Interviewer: The target is a DUF1289 domain-containing protein from Gammaproteobacteria, possibly just one domain of it: MKPNATTAMEQLIEEVRFTIPFELPVSDLCSGICNGCSKKLIDFLDIEIGDWEQRLQQGEKPGLGDIEKLAKTSRKIYRVLQKNKLV

The starting design is a nanobody, numbered sequentially along its chain: QVQLVESGGGSVQAGGSLRLSCAASGSTLFIDTMGWFRQAPGKEREGVAALNTDDGSTYYADSVKGRFTVSLDNAKNTVYLQMNSLKPEDTALYYCAATKQPSTEYLSPAQYDYWGQGTQVTVSA

Modelled complex:
Amino acid sequence: MKPNATTAMEQLIEEVRFTIPFELPVSDLCSGICNGCSKKLIDFLDIEIGDWEQRLQQGEKPGLGDIEKLAKTSRKIYRVLQKNKLV
Amino acid sequence: QVQLVESGGGSVQAGGSLRLSCAASGSTLFIDTMGWFRQAPGKEREGVAALNTDDGSTYYADSVKGRFTVSLDNAKNTVYLQMNSLKPEDTALYYCAATKQPSTEYLSPAQYDYWGQGTQVTVSA
């Protein structure tokens, strides 16, 4: 049984927060070789996730397109982090 | 946190067909590759087919090329193995597997982190 759109977005956000290292200290991102691209991507995703968390708490209903876009963006960022050995 | 559940196994006469299904649940967002493996009694587990979830590329063991087709239904988070022209030597316990790590060793069991319980396929002469 498929979850409704709000539940699907909540589950997506939960998985992203569990998987993406939002709490990684700057020293790990810039330990002699500053990886500014990864920090920018993590910060961008943090903002996007936080925005959706606030919108959902305020009762906004996401569309399927919103879910697909966030999922695709999250996968792309994850692959960059994998290449940079941060995950 | 990835659970894989296989279904569709059973008994069939040589020359017959079966379709296996593998439903993925849990933290599936970051899965890179899903694969099918099999193990006959007294033998080591071997790779059968695999599918990369990003670009849809498929990979097959030589012993099954032209007979088996792996496919993915993204809407259902389900991978399928269509097995045609079955032979007695295809008899085995078939496993679904998944990994979140990129790799070029798609048919190696060592590359996969998540495994299902297996579904039995028996092909009678």

How does it sit?

Designer: Mostly on the target's helices. In the binder's CDR1, Leu29 nestles against target Leu12, Glu15, Ala71 and Arg75, and Phe30 against a patch including Thr19, Ile20 and Tyr78. CDR2's Asp54 forms salt bridges with target Arg75 and Arg79, while CDR3 reaches Gln82. All structures here are computed, so every effect on binding is a prediction, not a measurement.

Interviewer: With that as the reference, what does Ile31Gln in CDR1 do?

Designer: It is predicted to be strongly deleterious. Ile31 hydrogen-bonds to target Arg75 through its backbone, and the mutant has no reliable placement. Glutamine retains that backbone, so the contact alone doesn't explain the loss.

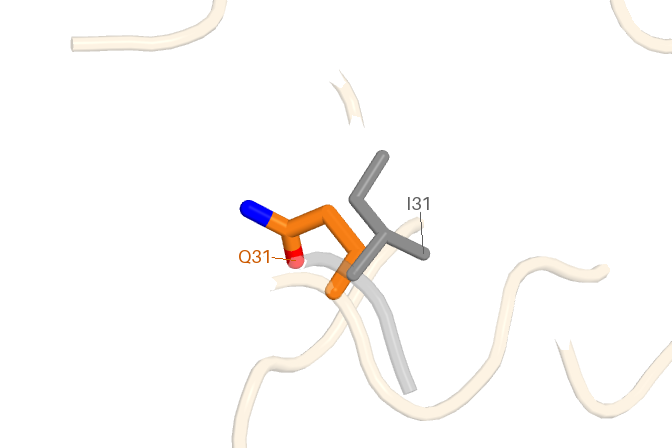
Ile31Gln, with the old side chain gray and the new orange; target residues, blue in these close-ups, are too distant to appear here. Throughout, dashed lines are the polar contacts of just the one model drawn; the discussion ignores those that don't recur across predictions.

Interviewer: And Thr28Asn/Leu29Tyr, in the same loop?

Designer: The modelled interaction gets weaker. Both original residues make backbone hydrogen bonds to target Glu15, but the mutant's position is uncertain. Tyrosine may crowd leucine's niche, though either mutation could be responsible.

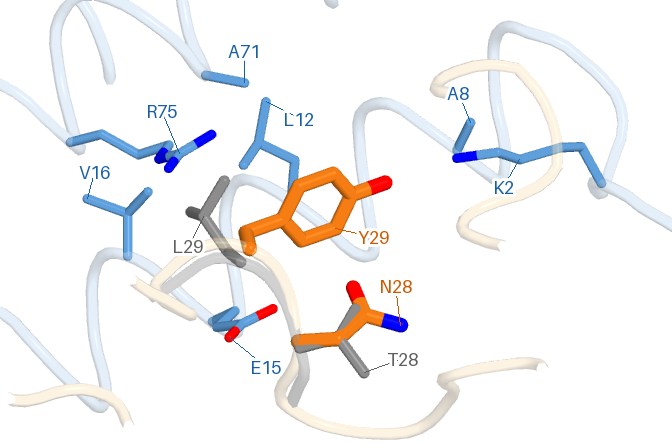
Thr28Asn/Leu29Tyr, with target residues including Leu12, Glu15, Ala71 and Arg75.

Interviewer: What about Gln101Lys/Pro102Gln in CDR3?

Designer: The pair is predicted to be beneficial and becomes the reference. Position 101 only grazes target Gln82 before and after, while 102 shifts its packing from Gln82 to Arg79. Binder Thr28 loses its bond to Glu15. The new packing may help, but neither mutation can take the credit alone.

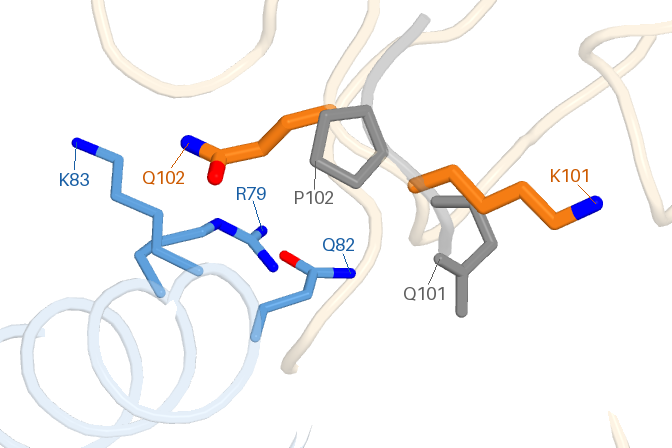
Gln101Lys/Pro102Gln beside target Arg79, Gln82 and Lys83.

Interviewer: How does Gln102Thr compare?

Designer: It is predicted to be neutral, so glutamine stays. The shorter threonine only brushes target Arg79 and Gln82, suggesting that glutamine's packing on Arg79 isn't essential.

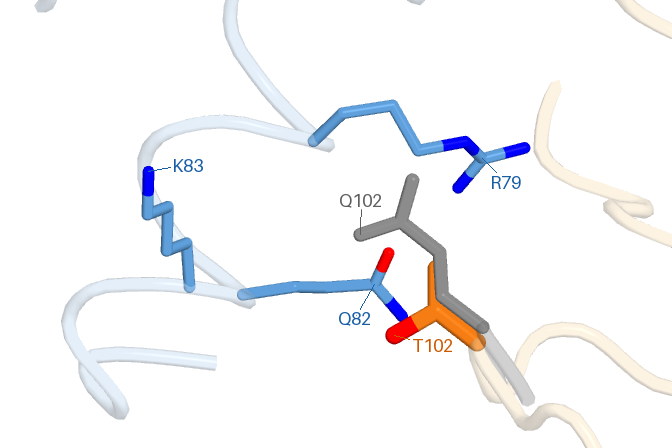
Gln102Thr beside target Arg79, Gln82 and Lys83.

Interviewer: Suppose we take Leu29Pro/Lys100Pro, spanning CDR1 and CDR3.

Designer: That is predicted to destabilize the complex severely, leaving no dependable binding mode. Leu29's backbone bonds to target Glu15 and Arg75, and Lys100's to Gln82. Proline lacks an amide hydrogen and restricts the backbone, so it could disturb either loop.

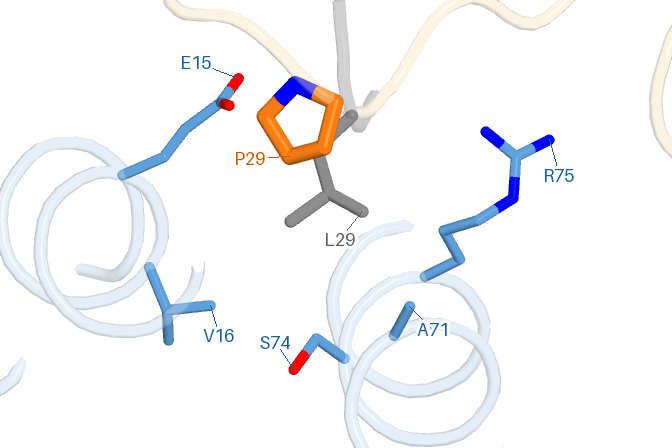
Leu29Pro laid onto the earlier design's pose, near target Glu15, Ala71 and Arg75.

Interviewer: What happens with Asp54Thr in CDR2?

Designer: The predicted effect is negative. Aspartate pairs with target Arg75 and Arg79, whereas threonine makes no lasting contact, and neighbouring binder Thr53 loses its hydrogen bond to Arg75. The two arginines apparently favor a negative charge here.

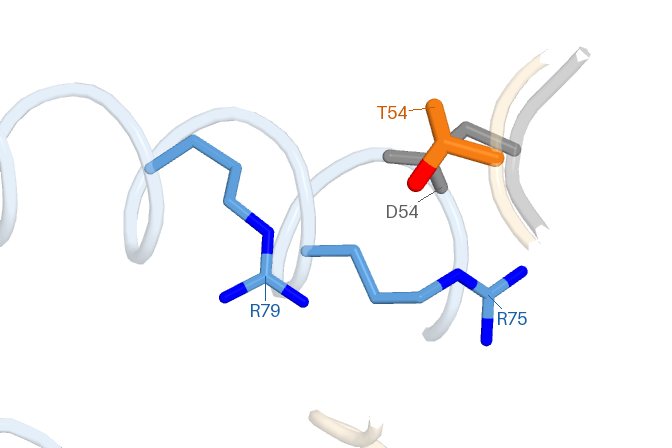
Asp54Thr with target Arg75 and Arg79.

Interviewer: And Ile31Glu?

Designer: The modelled interaction gets much weaker. Ile31's backbone bonds to both target arginines in the reference, but the mutant cannot be placed with confidence. Having positive residues nearby seems insufficient reason to add an acid.

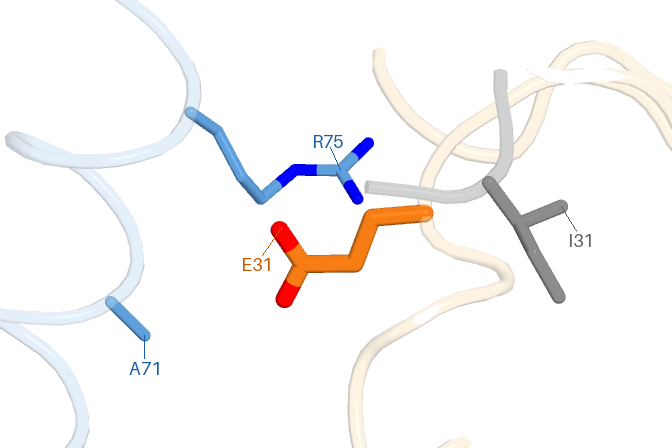
Ile31Glu laid onto the earlier design's pose, near target Ala71 and Arg75.

Interviewer: How does Gln102Val fare?

Designer: It is predicted to be deleterious. Valine rests on target Gln82 instead of Arg79. Binder Phe30 gains contact with Ile20, but Phe30 and Ile31 lose their backbone bonds to Arg79, and Thr53 its bond to Arg75. Those distant losses may explain why it does worse than the similarly sized threonine.

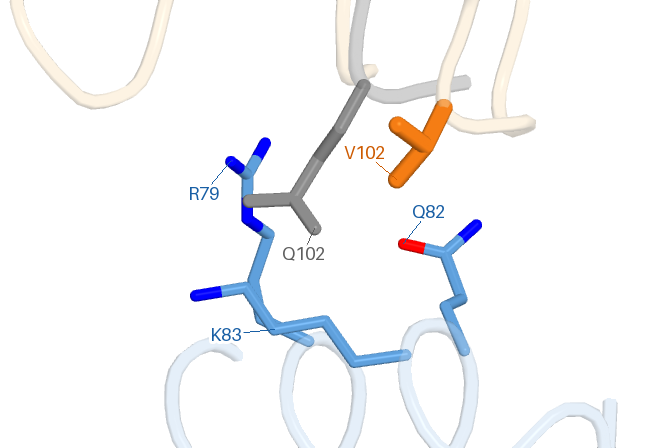
Gln102Val beside target Arg79, Gln82 and Lys83.

Interviewer: What does Ile31Lys give?

Designer: A large negative predicted effect. Ile31's backbone bonds to target Arg75 and Arg79 give way to an unresolved arrangement. Since neutral, acidic and basic replacements all suffer, I suspect the hydrophobic isoleucine supports the loop's shape.

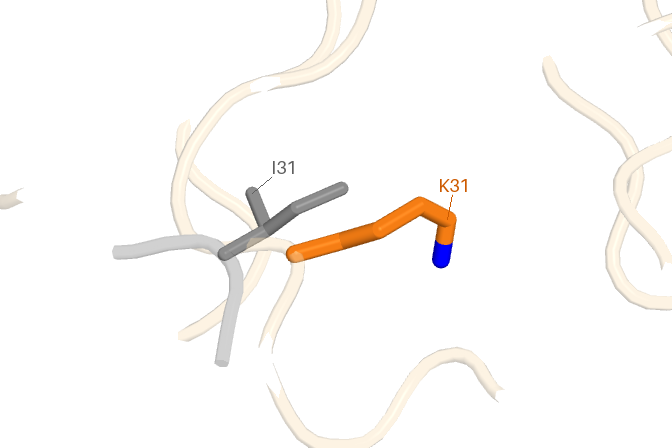
Ile31Lys, with no target residue near enough to be drawn.

Interviewer: And Ser27Asp, in CDR1?

Designer: It is predicted to destabilize the complex. Aspartate lies against target Glu15 as serine does, but brings two negative charges together. Repulsion probably outweighs the restored bond from binder Thr28 to Glu15 and Phe30's added contact with Ile20.

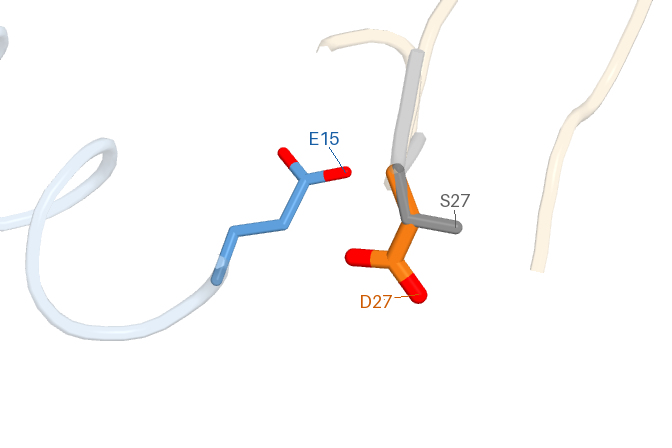
Ser27Asp next to target Glu15.

Interviewer: What about Leu29Phe?

Designer: The modelled interaction weakens sharply. Leucine fits against target Glu15, Ala71 and Arg75, while the phenylalanine mutant finds no convincing fit. This mutation comes alone and stays hydrophobic, which suggests that size and shape matter here.

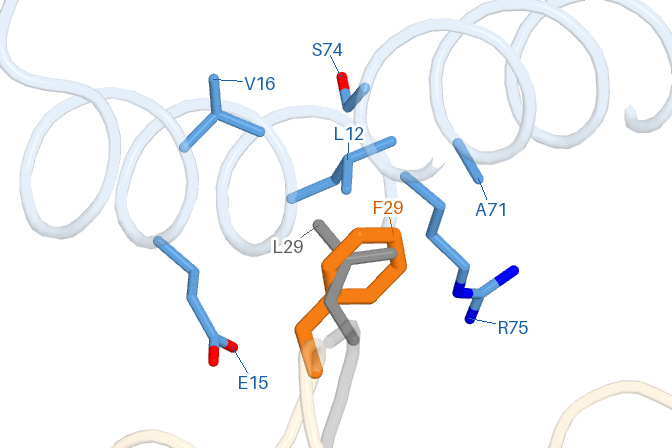
Leu29Phe among target residues including Leu12, Glu15, Ala71 and Arg75.

Interviewer: How about Asp32Tyr, also in CDR1?

Designer: It is predicted to stabilize the complex, making this mutant the reference. Aspartate's salt bridge to target Arg79 is replaced by tyrosine packing on that residue. Binder Gln102 also gains hydrogen bonds to Gln82 and the backbone of Arg79. Arginine's flat, charged end suits an aromatic ring, and Asp54 is still there to supply a countercharge.

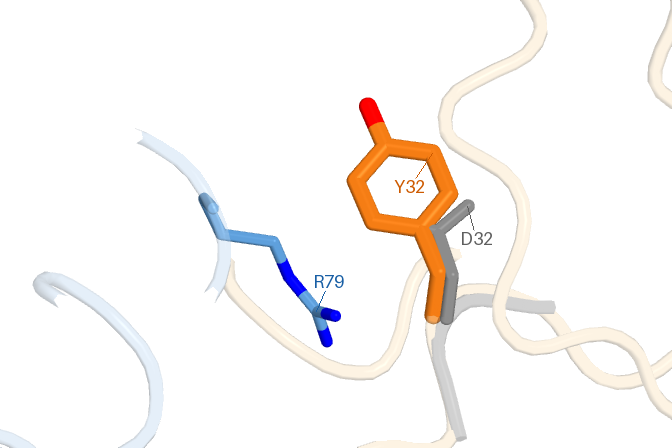
Asp32Tyr with target Arg79.

Interviewer: With Tyr32 present, what does Ile31Glu do?

Designer: Again it is predicted to be highly deleterious. Ile31's backbone now bonds to target Arg79, and the mutant has no trustworthy pose. The preference for isoleucine appears to persist without the neighbouring aspartate.

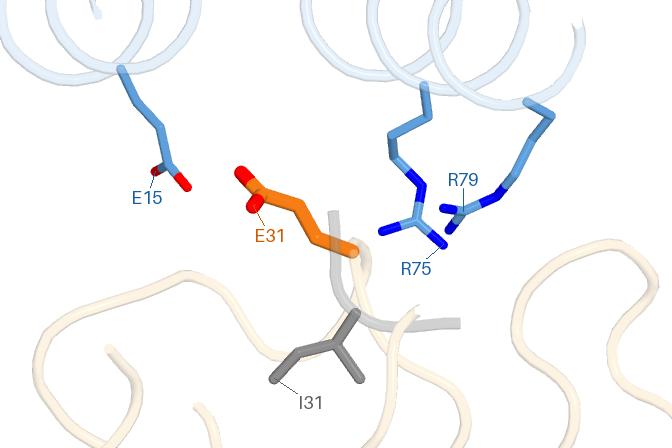
Ile31Glu laid onto the earlier design's pose, near target Glu15, Arg75 and Arg79.

Interviewer: And Gln102Ile?

Designer: The modelled interaction gets stronger, and this becomes the reference. Isoleucine gives up glutamine's hydrogen bonds but keeps the packing on target Arg79 and Gln82 and extends it to Lys83. It probably covers the nonpolar stems of those side chains. Valine may be too short for that, although its mutant also lacks Tyr32.

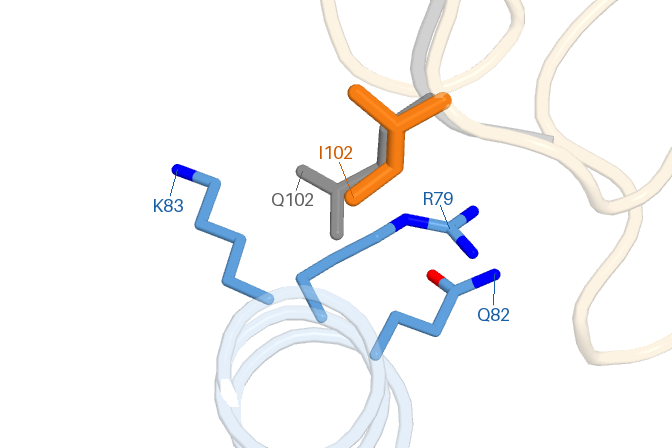
Gln102Ile beside target Arg79, Gln82 and Lys83.

Interviewer: What happens with Ile102His?

Designer: The predicted effect is negative, so isoleucine stays. Histidine merely skims target Arg79, Gln82 and Lys83, where isoleucine sits snugly. Its flat, polar ring seems a poorer match.

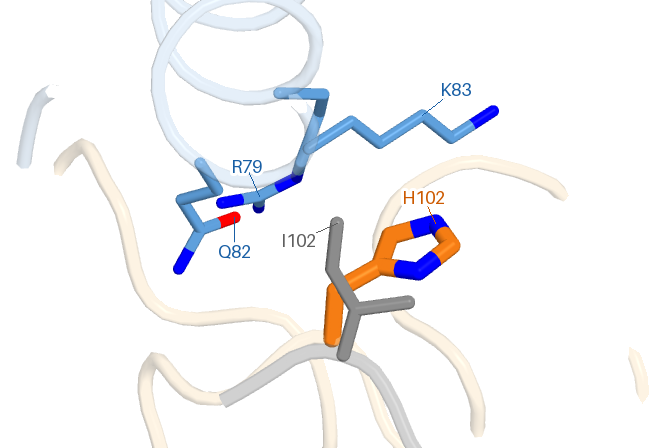
Ile102His beside target Arg79, Gln82 and Lys83.

Interviewer: And Leu29Asp/Phe30Leu?

Designer: Together they are predicted to destabilize the complex greatly, with no clear pose remaining. Aspartate would put a charge in leucine's niche beside target Glu15, and leucine would offer less surface than Phe30 to Thr19, Ile20 and Tyr78. Their separate effects are unknown.

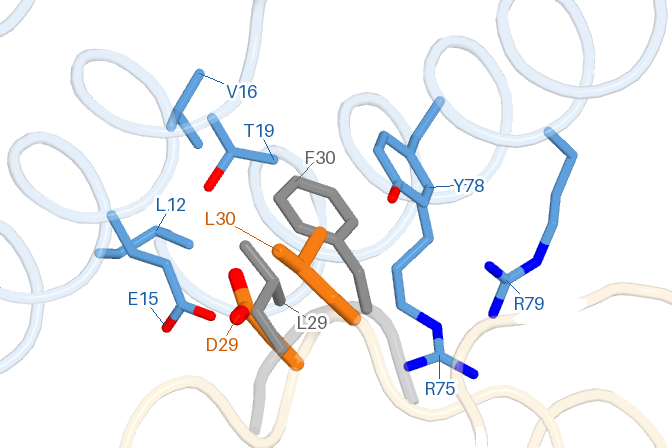
Leu29Asp/Phe30Leu laid onto the earlier design's pose, near target Leu12, Glu15, Thr19, Arg75 and Tyr78.

Interviewer: Which design comes out best overall?

Designer: The one carrying Asp32Tyr/Gln101Lys/Pro102Ile. It has a confidently modelled interface and is predicted to bind far better than the start.

Its sequence is: QVQLVESGGGSVQAGGSLRLSCAASGSTLFIYTMGWFRQAPGKEREGVAALNTDDGSTYYADSVKGRFTVSLDNAKNTVYLQMNSLKPEDTALYYCAATKKISTEYLSPAQYDYWGQGTQVTVSA

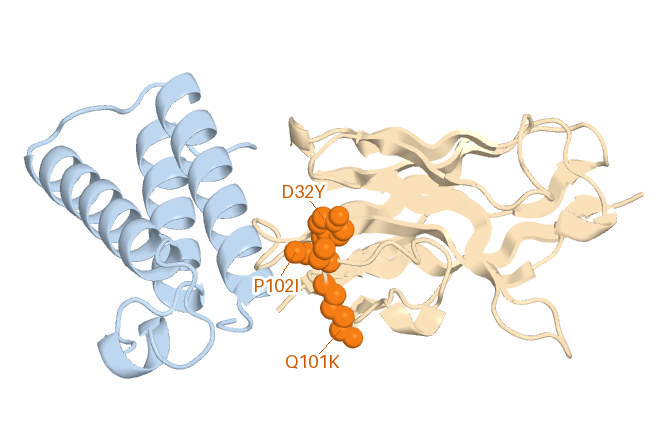
The final complex, target pale blue and binder pale orange, with side chains that differ from the start as orange spheres.

Interviewer: So what does this target want from a binder?

Designer: The predictions favor a hydrophobic CDR1 core: leucine at 29 against target Leu12, Glu15, Ala71 and Arg75, and isoleucine at 31, possibly shaping the loop. Phe30 covers Thr19, Ile20, Ser74, Arg75 and Tyr78, though it is never changed alone. Backbone hydrogen bonds from binder positions 28 to 31 and 100 help hold Glu15, Arg79 and Gln82.

Around the target's basic patch, they favor an acid at 54 for Arg75 and Arg79, tyrosine at 32 against Arg79, and isoleucine at 102 across Arg79, Gln82 and Lys83. Lys101 is carried along without evidence of its own benefit.

They disfavor an acid at 27 near Glu15, an aromatic ring at 29, polar or charged residues at 31, losing the charge at 54, and valine or histidine at 102. Prolines at 29 and 100 are also disfavored, at least together.